The target is a toxin from Enterobacteriaceae.

Target sequence: MKKRIKLTPKAHEDMAAIWLYGFERFGVAQADSYIKRLSTMFENLARYQMGVRRKELGSGIYSQVCASHVLFFTPQPEAIVIIRVLHHSQDVLSHLEA

Starting antibody Fv, numbered sequentially along each chain: VH: QVQLVQSGAEVKKPGSSVKVSCKASGGTFTFNLDSWVRQAPGQGLEYLGWIAPSYDTTKYNEKFKGRVTITADKSTSTAYMELSSLRSEDTAVYYCARNILNFIGPIIYFDYWGQGTMVTVSS VL: DVVMTQSPLSLPVTLGQPASISCRSSQSLSDENASDYLYWFQQRPGQSPRRLIYKVSNRDSGVPDRFSGSGSGTDFTLKISRVEAEDVGVYYCMQLFGTTSTFGQGTKLEIK

Co-folded model of the target and the binder:
Amino acid sequence: MKKRIKLTPKAHEDMAAIWLYGFERFGVAQADSYIKRLSTMFENLARYQMGVRRKELGSGIYSQVCASHVLFFTPQPEAIVIIRVLHHSQDVLSHLEA
Amino acid sequence: QVQLVQSGAEVKKPGSSVKVSCKASGGTFTFNLDSWVRQAPGQGLEYLGWIAPSYDTTKYNEKFKGRVTITADKSTSTAYMELSSLRSEDTAVYYCARNILNFIGPIIYFDYWGQGTMVTVSS
Amino acid sequence: DVVMTQSPLSLPVTLGQPASISCRSSQSLSDENASDYLYWFQQRPGQSPRRLIYKVSNRDSGVPDRFSGSGSGTDFTLKISRVEAEDVGVYYCMQLFGTTSTFGQGTKLEIK
């Protein structure tokens, strides 16, 4: 059974920044394509039990690599909550507030 | 239900500037991109540029390089387009259009258009 | 800049007859996944432009099914299967592939 996908305000800001970066440099087609890769992974997380448990970041936090980013999320009974979408070079602890 | 309401018609002299406003009302937005397009009498549509208000980031059509400035006021949900050093060929209806981006579903552009603002440049 | 070229620029049509508008781009609008960033707008007399079709063939909400879009790469077509009086206006193709948008010159559809 597929869970519903929800983005926190911070995760939405992360996605907007990623889109805008691509749009400014490469245009709509490349920005949309990259966002589609990320959103496709959200769908996979909603369908399958995936990701790596990240106990050091807090209870119920998981991560999943997608392209140049890492998705941080919390599975819930009827939803997958995307907490952050951070570039793999970013300091996780300084950007992720539990 | 989003509405875009633009400022009223203006008559300007050559060499002056005009600033057109575009206020959004209704609906809830998480991220938007405001674009500006103009149409000279009897002519086609011409793209001027865009702004992402949340990031105060702009991109302009190079044809208008140095003459167009697009800004926004997030607190009032209002975008502005200013065109300087006006010439008679700048006489046109100026439109704002808003794009609303949903990062879970398909991204669809130019969802909403303002009613247009006639700017007439004459001696 | 990507140049968009429409033909015809003037299109008189008898009520109930089909209409076809061509749009060509100076470069491919296809991404790696065969998605094409070509849009169609309708501008009725005295009104603001209205999005009609997005990404080649997807009709916007409230657009009659007599409107259809097709094409790929650099060549695109808007068709109206049976022209009605309310279809009078100017039709524009627009590319949204790069960092700025460009429009075709417009095709003025008139009823004979």

All structures and binding effects described here are predicted by computation, and none has been measured.

## Mutant 1: CDR-H1 and H3

VH L33R + F103Y + I107V is predicted to be very harmful. In the starting design, VH Leu33 touches target Phe23, VH Phe103 nestles among target His12, Met15, Ala16, Trp19 and Ile35, and VH Ile107 meets target Asp32 and Ile35. The mutant cannot be placed reliably, so its contacts are unknown, although added charge and polarity may suit these largely nonpolar sites poorly. The starting design remains the template.

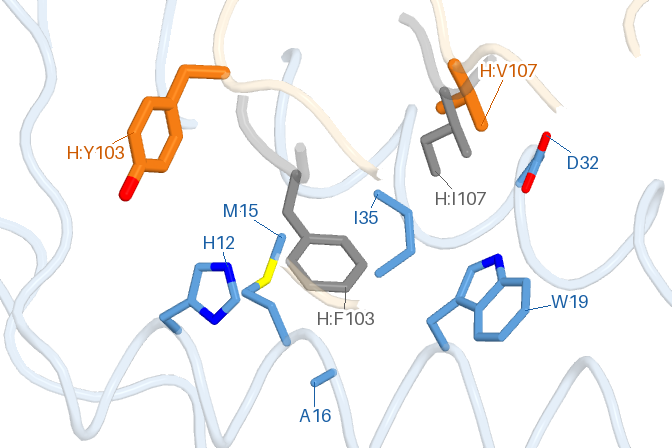
VH F103Y + I107V overlaid on the template's pose near target His12, Trp19 and Ile35, with old side chains gray, new ones orange and target residues blue. Each close-up shows one of several predicted models, with close polar atoms joined by dashes; the description keeps to bonds found in a majority of the models.

## Mutant 2: CDR-L1 and L2

VL D31N + V56A is predicted to be neutral. VL Asp31 only grazes target Ala29, whereas asparagine rests against it and hydrogen-bonds to its backbone. VL Tyr37 also gains a hydrogen bond to target Asp32, while VL 56 makes no lasting contact either way. The extra bonds bring no net gain, and the template stands.

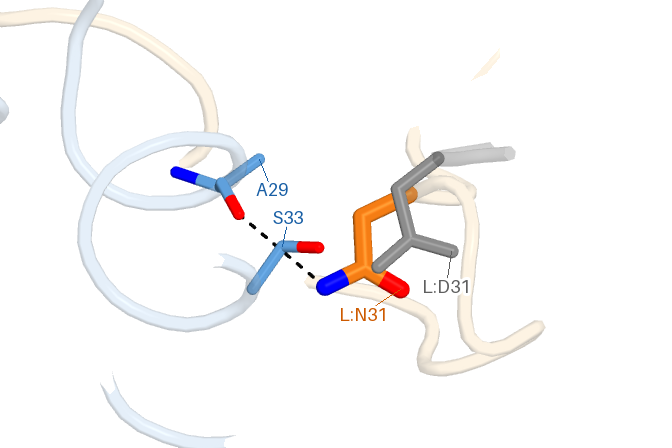
VL D31N beside target Ala29 and Ser33.

## Mutant 3: CDR-H3, L1 and L3

With VH I107V and VL Y37R + T99R, the modelled interface holds level. VH Val107 keeps isoleucine's partners, but VL Arg37 gives up target Val28 and Asp32. VL Arg99 adds hydrogen bonds to the backbone of target Phe23, Glu24 and Arg25, while VL Phe97 loses its backbone bonds. Gains and losses may cancel.

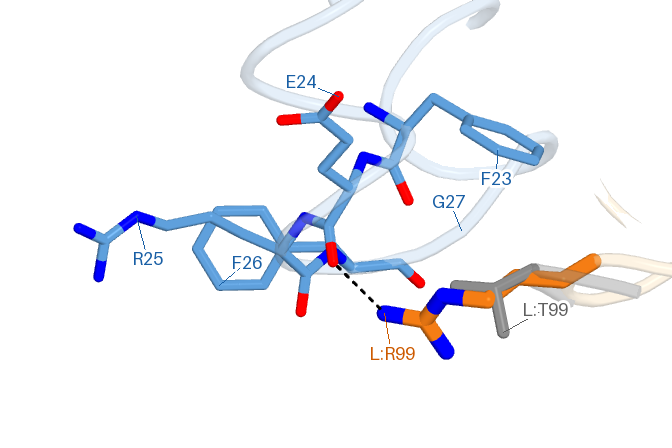
VL T99R alongside target Phe23 through Gly27.

## Mutant 4: CDR-H3 and L1

VH N99S + I104L with VL D31N is predicted to stabilize the complex. VH Ile104 reaches only target Leu7, but leucine, branching farther from the backbone, also reaches target Ile5 and Phe42. VL Asn31 again bonds to target Ala29, and VH 99 has no steady partner before or after. Fuller hydrophobic packing is a plausible cause, though no swap is isolated. This mutant becomes the template.

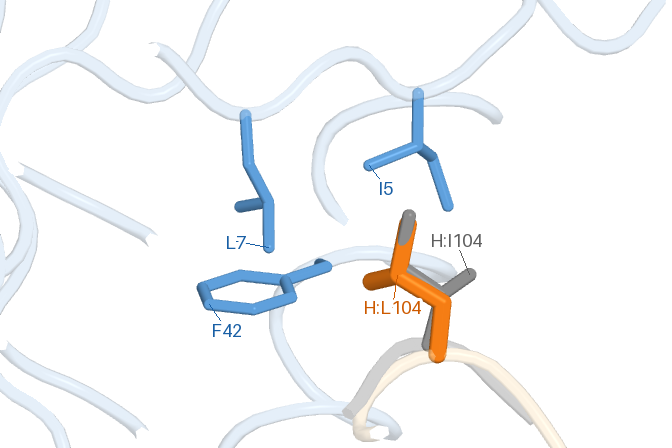
VH I104L with target Ile5, Leu7 and Phe42.

## Mutant 5: CDR-H3 and L3

Combining VH Y109F with VL L96M + G98N is predicted to be harmless but no help. Without its hydroxyl, VH 109 loses hydrogen bonds to target Trp19 and Asp32, although the ring still lies against target Trp19 and Val28. A new salt bridge from VL Lys55 to target Asp32 may compensate. VL 96 trades target Val28 for Phe23, and VL 98 keeps its backbone bond.

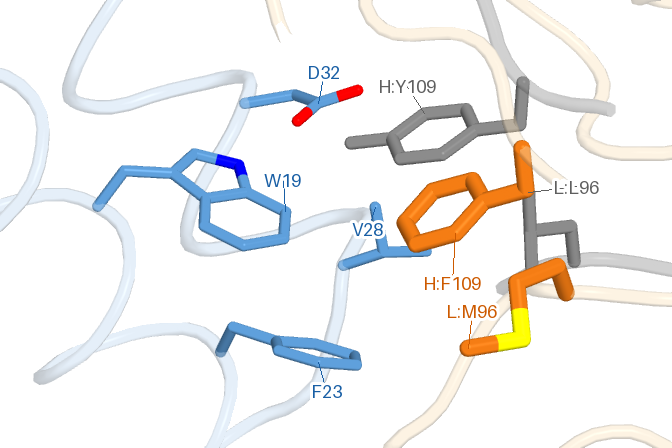
VH Y109F and VL L96M among target Trp19, Phe23, Val28 and Asp32.

## Mutant 6: CDR-H2 and H3

VH T57I + Y109H is computed to make little difference. VH Ile57 still touches target Leu20 and Glu24 but cannot make threonine's hydrogen bond to the latter. VH His109 loses both tyrosine hydrogen bonds, and VL Lys55 again pairs with target Asp32, perhaps offsetting the loss.

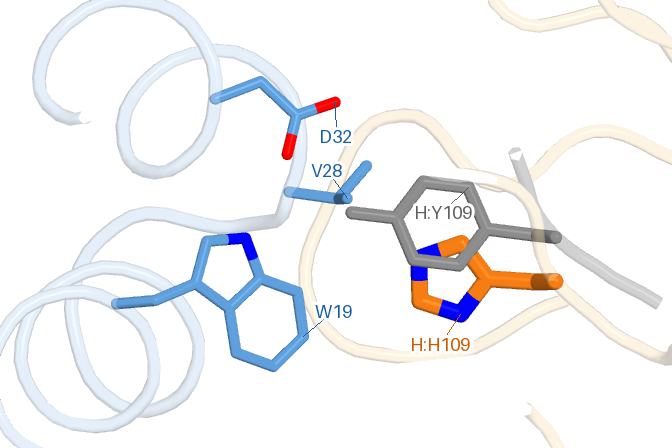
VH Y109H near target Trp19, Val28 and Asp32.

## Mutant 7: CDR-H3

Under VH F103R + I107H, the modelled interface deteriorates. VH Arg103 retains only target His12 from phenylalanine's pocket. VH His107 leaves target Asp32 and Ile35 to hydrogen-bond with target Trp19, which loses its bond to VH Tyr109. A flexible, charged side chain probably replaces the ring poorly, but either swap could contribute.

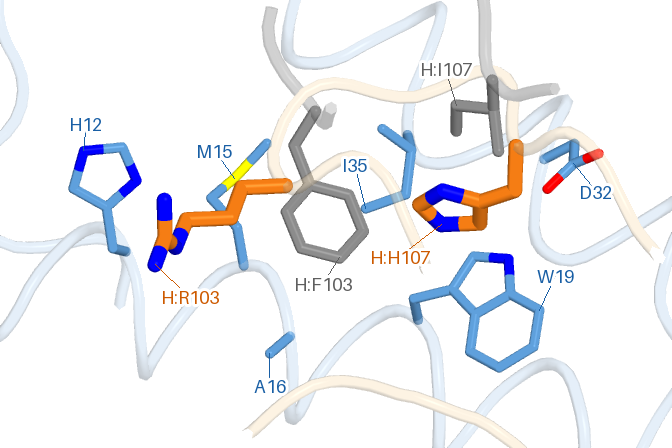
VH F103R + I107H with target His12, Trp19, Asp32 and Ile35.

## Mutant 8: CDR-H3, L1 and L3

VH F103N with VL N33Y + F97I is predicted to be deleterious. VH Asn103 touches only target His12, consistent with being too small and polar for the pocket. VL Tyr33 exchanges a hydrogen bond to target Ser33 for broader packing, and VL Ile97 loses the backbone bonds to target Val28 and Ala29. These costs cannot be separated.

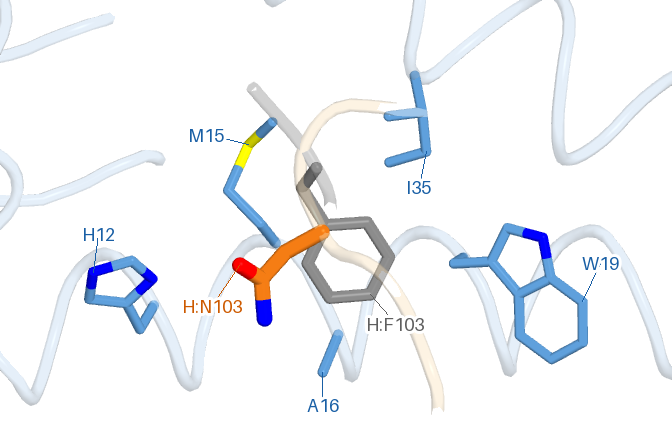
VH F103N amid target His12, Met15, Ala16, Trp19 and Ile35.

## Mutant 9: CDR-H1, H3 and L1

The swaps VH F31I + I107V and VL N33D are computed to be unfavorable together. VH 31 shifts from target Trp19 to His12, and VH Val107 loses steady contact, unlike in mutant 3. VL Asp33 gains a salt bridge with target Lys36, but VH Tyr109 loses its hydrogen bond to target Trp19. Looser packing around that tryptophan may outweigh the new charge pair.

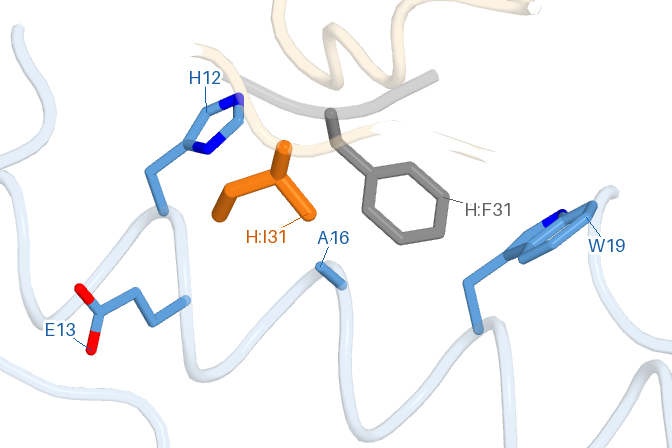
VH F31I near target His12, Ala16 and Trp19.

## Mutant 10: CDR-H2, L1 and L3

For VH Y55I with VL N31V + F97W, the predicted effect is neutral. VH Ile55 keeps target Leu20 but loses target Ala17 and the bond to the backbone of target Glu13. VL Val31 releases target Ala29, and VL Trp97 forfeits its backbone bonds. The contacts do not explain why these losses cost so little.

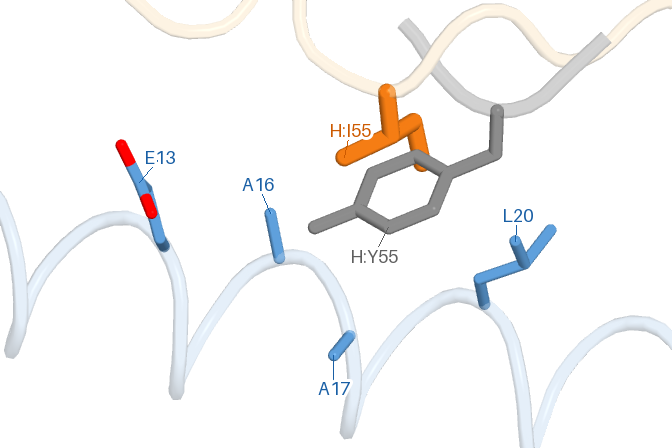
VH Y55I beside target Glu13, Ala17 and Leu20.

## Mutant 11: CDR-H2 and L3

With VH Y55F and VL L96F, the modelled interface improves. VH Phe55 gives up the hydrogen bond to target Glu13 and lies across target Ala16 as well as Ala17 and Leu20, a nonpolar helix face. VL Phe96 spans target Phe23 and Val28, where leucine reaches only the valine. VL Lys55 also forms its salt bridge with target Asp32. Wider hydrophobic coverage may explain the gain, and both swaps enter the template.

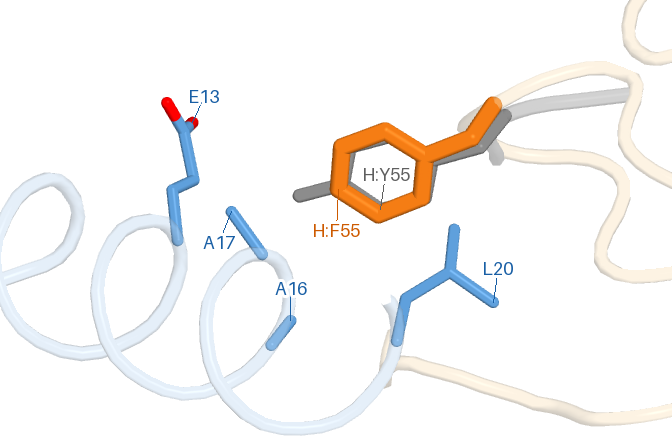
VH Y55F with target Glu13, Ala16, Ala17 and Leu20.

## Mutant 12: CDR-H2, H3 and L3

VH F55I + Y109W with VL G98T is predicted to destabilize the complex severely. VH Ile55 loses target Ala17, VH Trp109 loses the hydrogen bonds to target Trp19 and Asp32, and VL Thr98 preserves its backbone bond. VH Leu104 also parts from target Leu7 and Phe42. Since smaller rings at VH 109 lose the same bonds without a net penalty, tryptophan's bulk may be disturbing the loop.

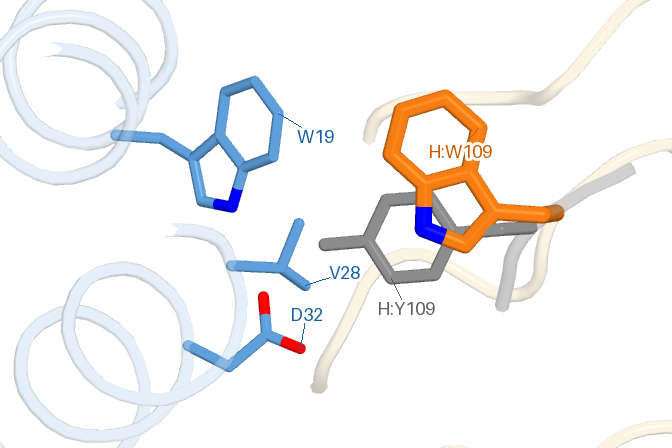
VH Y109W near target Trp19, Val28 and Asp32.

## Mutant 13: CDR-H2 and L3

Pairing VH F55Y with VL G98R is predicted to be harmless, without any gain. The restored VH tyrosine loses target Ala16, and VL Arg98 keeps the main-chain bond to target Val28, which needs no side-chain atoms. This hints that VL Phe96 matters more in mutant 11, although the arginine clouds the comparison.

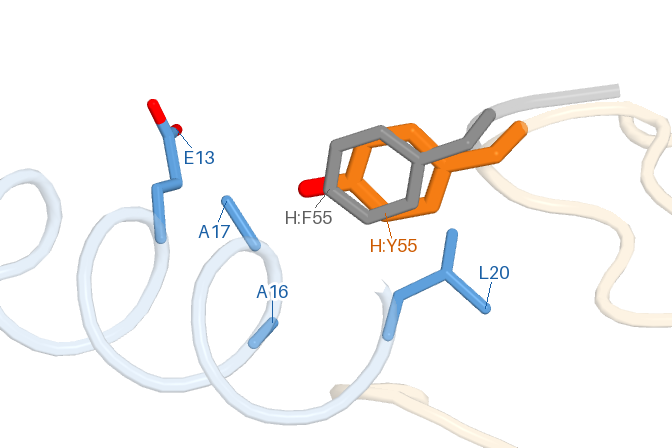
VH F55Y beside target Ala16, Ala17 and Leu20.

## Mutant 14: CDR-H2 and L1

VH F55Y with VL N31G + E32D leaves the modelled interface about as favorable as the template's. VH Tyr55 again misses target Ala16, VL Gly31 only brushes target Ala29, and the shorter VL Asp32 loses the hydrogen bond to target Ser33. These CDR-L1 contacts appear to contribute little.

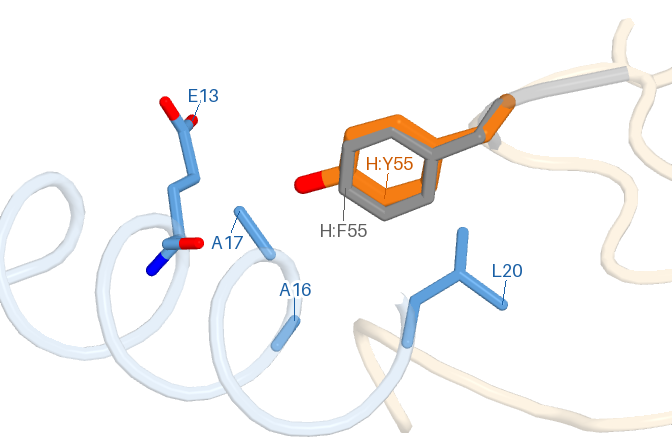
VH F55Y with target Glu13, Ala16, Ala17 and Leu20.

## Mutant 15: CDR-H3 and L1

VH F103N together with VL N33D is predicted to be harmful. VH Asn103 hydrogen-bonds to target His12 and touches target Met15, but abandons target Ala16, Trp19 and Ile35. VL Asp33 loses the bond to target Ser33 and this time finds no salt bridge. A polar bond seems a poor substitute for aromatic packing, though the VL swap may share the blame.

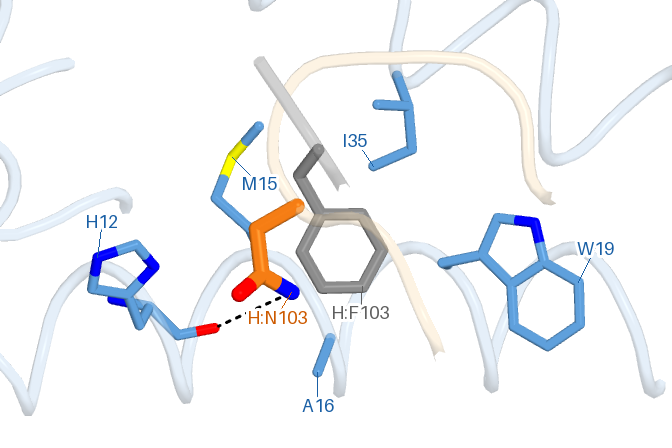
VH F103N among target His12, Met15, Trp19 and Ile35.

## Mutant 16: CDR-H3 and L3

The computed effect of VH L101I with VL F97L + S101A is neutral. VH Ile101 stays against target Trp19, VL Leu97 retains the backbone bonds to target Val28 and Ala29, and VL 101 has no steady partner in either form. Those preserved contacts may explain the tolerance, even though VL Tyr37 lets go of target Asp32.

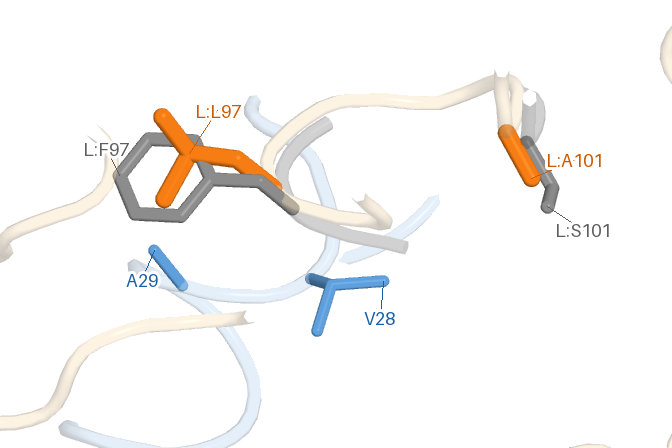
VL F97L + S101A with target Val28 and Ala29.

## Mutant 17: CDR-H3, L2 and L3

VH L104D with VL K55G + G98E is computed to be unfavorable. VH Asp104 loses target Ile5, Leu7 and Phe42, as expected of a carboxylate facing a hydrophobic patch. VL Gly55 cannot form the salt bridge to target Asp32, while VL Glu98 keeps its backbone bond. Either loss could account for the decline.

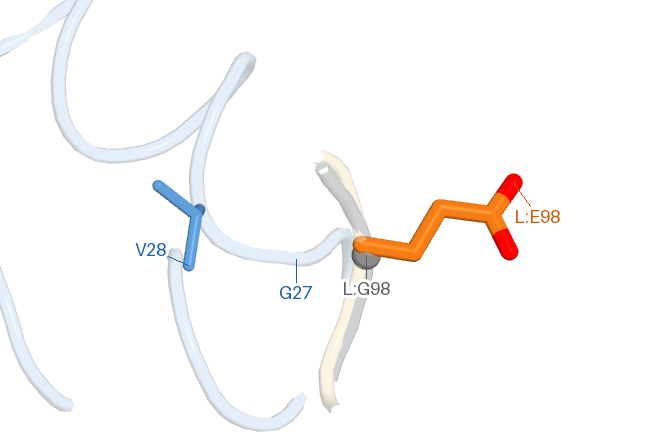
VL G98E beside target Gly27 and Val28.

## The resulting design

The best predicted design is mutant 11, carrying VH Y55F + N99S + I104L and VL D31N + L96F. It is computed to be more favorable than the start, with moderate confidence in its interface.

Final sequence: VH: QVQLVQSGAEVKKPGSSVKVSCKASGGTFTFNLDSWVRQAPGQGLEYLGWIAPSFDTTKYNEKFKGRVTITADKSTSTAYMELSSLRSEDTAVYYCARSILNFLGPIIYFDYWGQGTMVTVSS VL: DVVMTQSPLSLPVTLGQPASISCRSSQSLSNENASDYLYWFQQRPGQSPRRLIYKVSNRDSGVPDRFSGSGSGTDFTLKISRVEAEDVGVYYCMQFFGTTSTFGQGTKLEIK

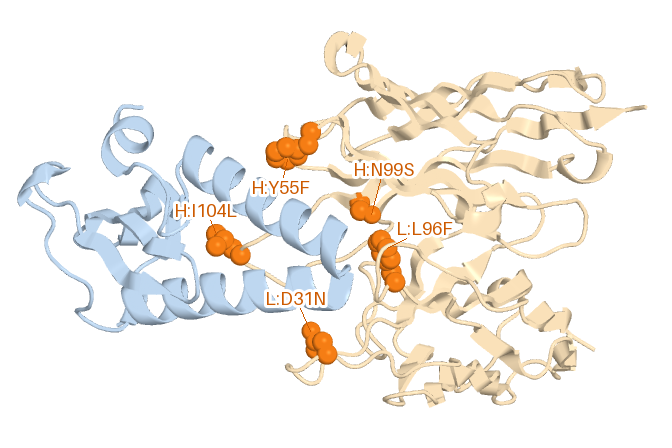
The whole final complex, with the target pale blue, the binder pale orange and side chains that differ from the start as orange spheres.

## What this target wants

The predictions favor a hydrophobic CDR-H3, with phenylalanine at VH 103 against target His12, Met15, Ala16, Trp19 and Ile35, and leucine at VH 104 against target Ile5, Leu7 and Phe42. They also favor phenylalanine at VL 96 across target Phe23 and Val28, and accept either phenylalanine or tyrosine at VH 55 over target Ala17 and Leu20.

VH 109 suits a modest ring beside target Trp19 and Val28, with target Asp32 engaged by VH Tyr109 or VL Lys55. VL 98 bonds through its backbone and keeps that bond with varied side chains, and VL 31 and 32 look permissive.

The changes to avoid are polar or charged replacements at VH 103 and 104, tryptophan at VH 109, and combinations that strip packing from target Trp19. Because every mutant combines swaps, each of these preferences remains an inference.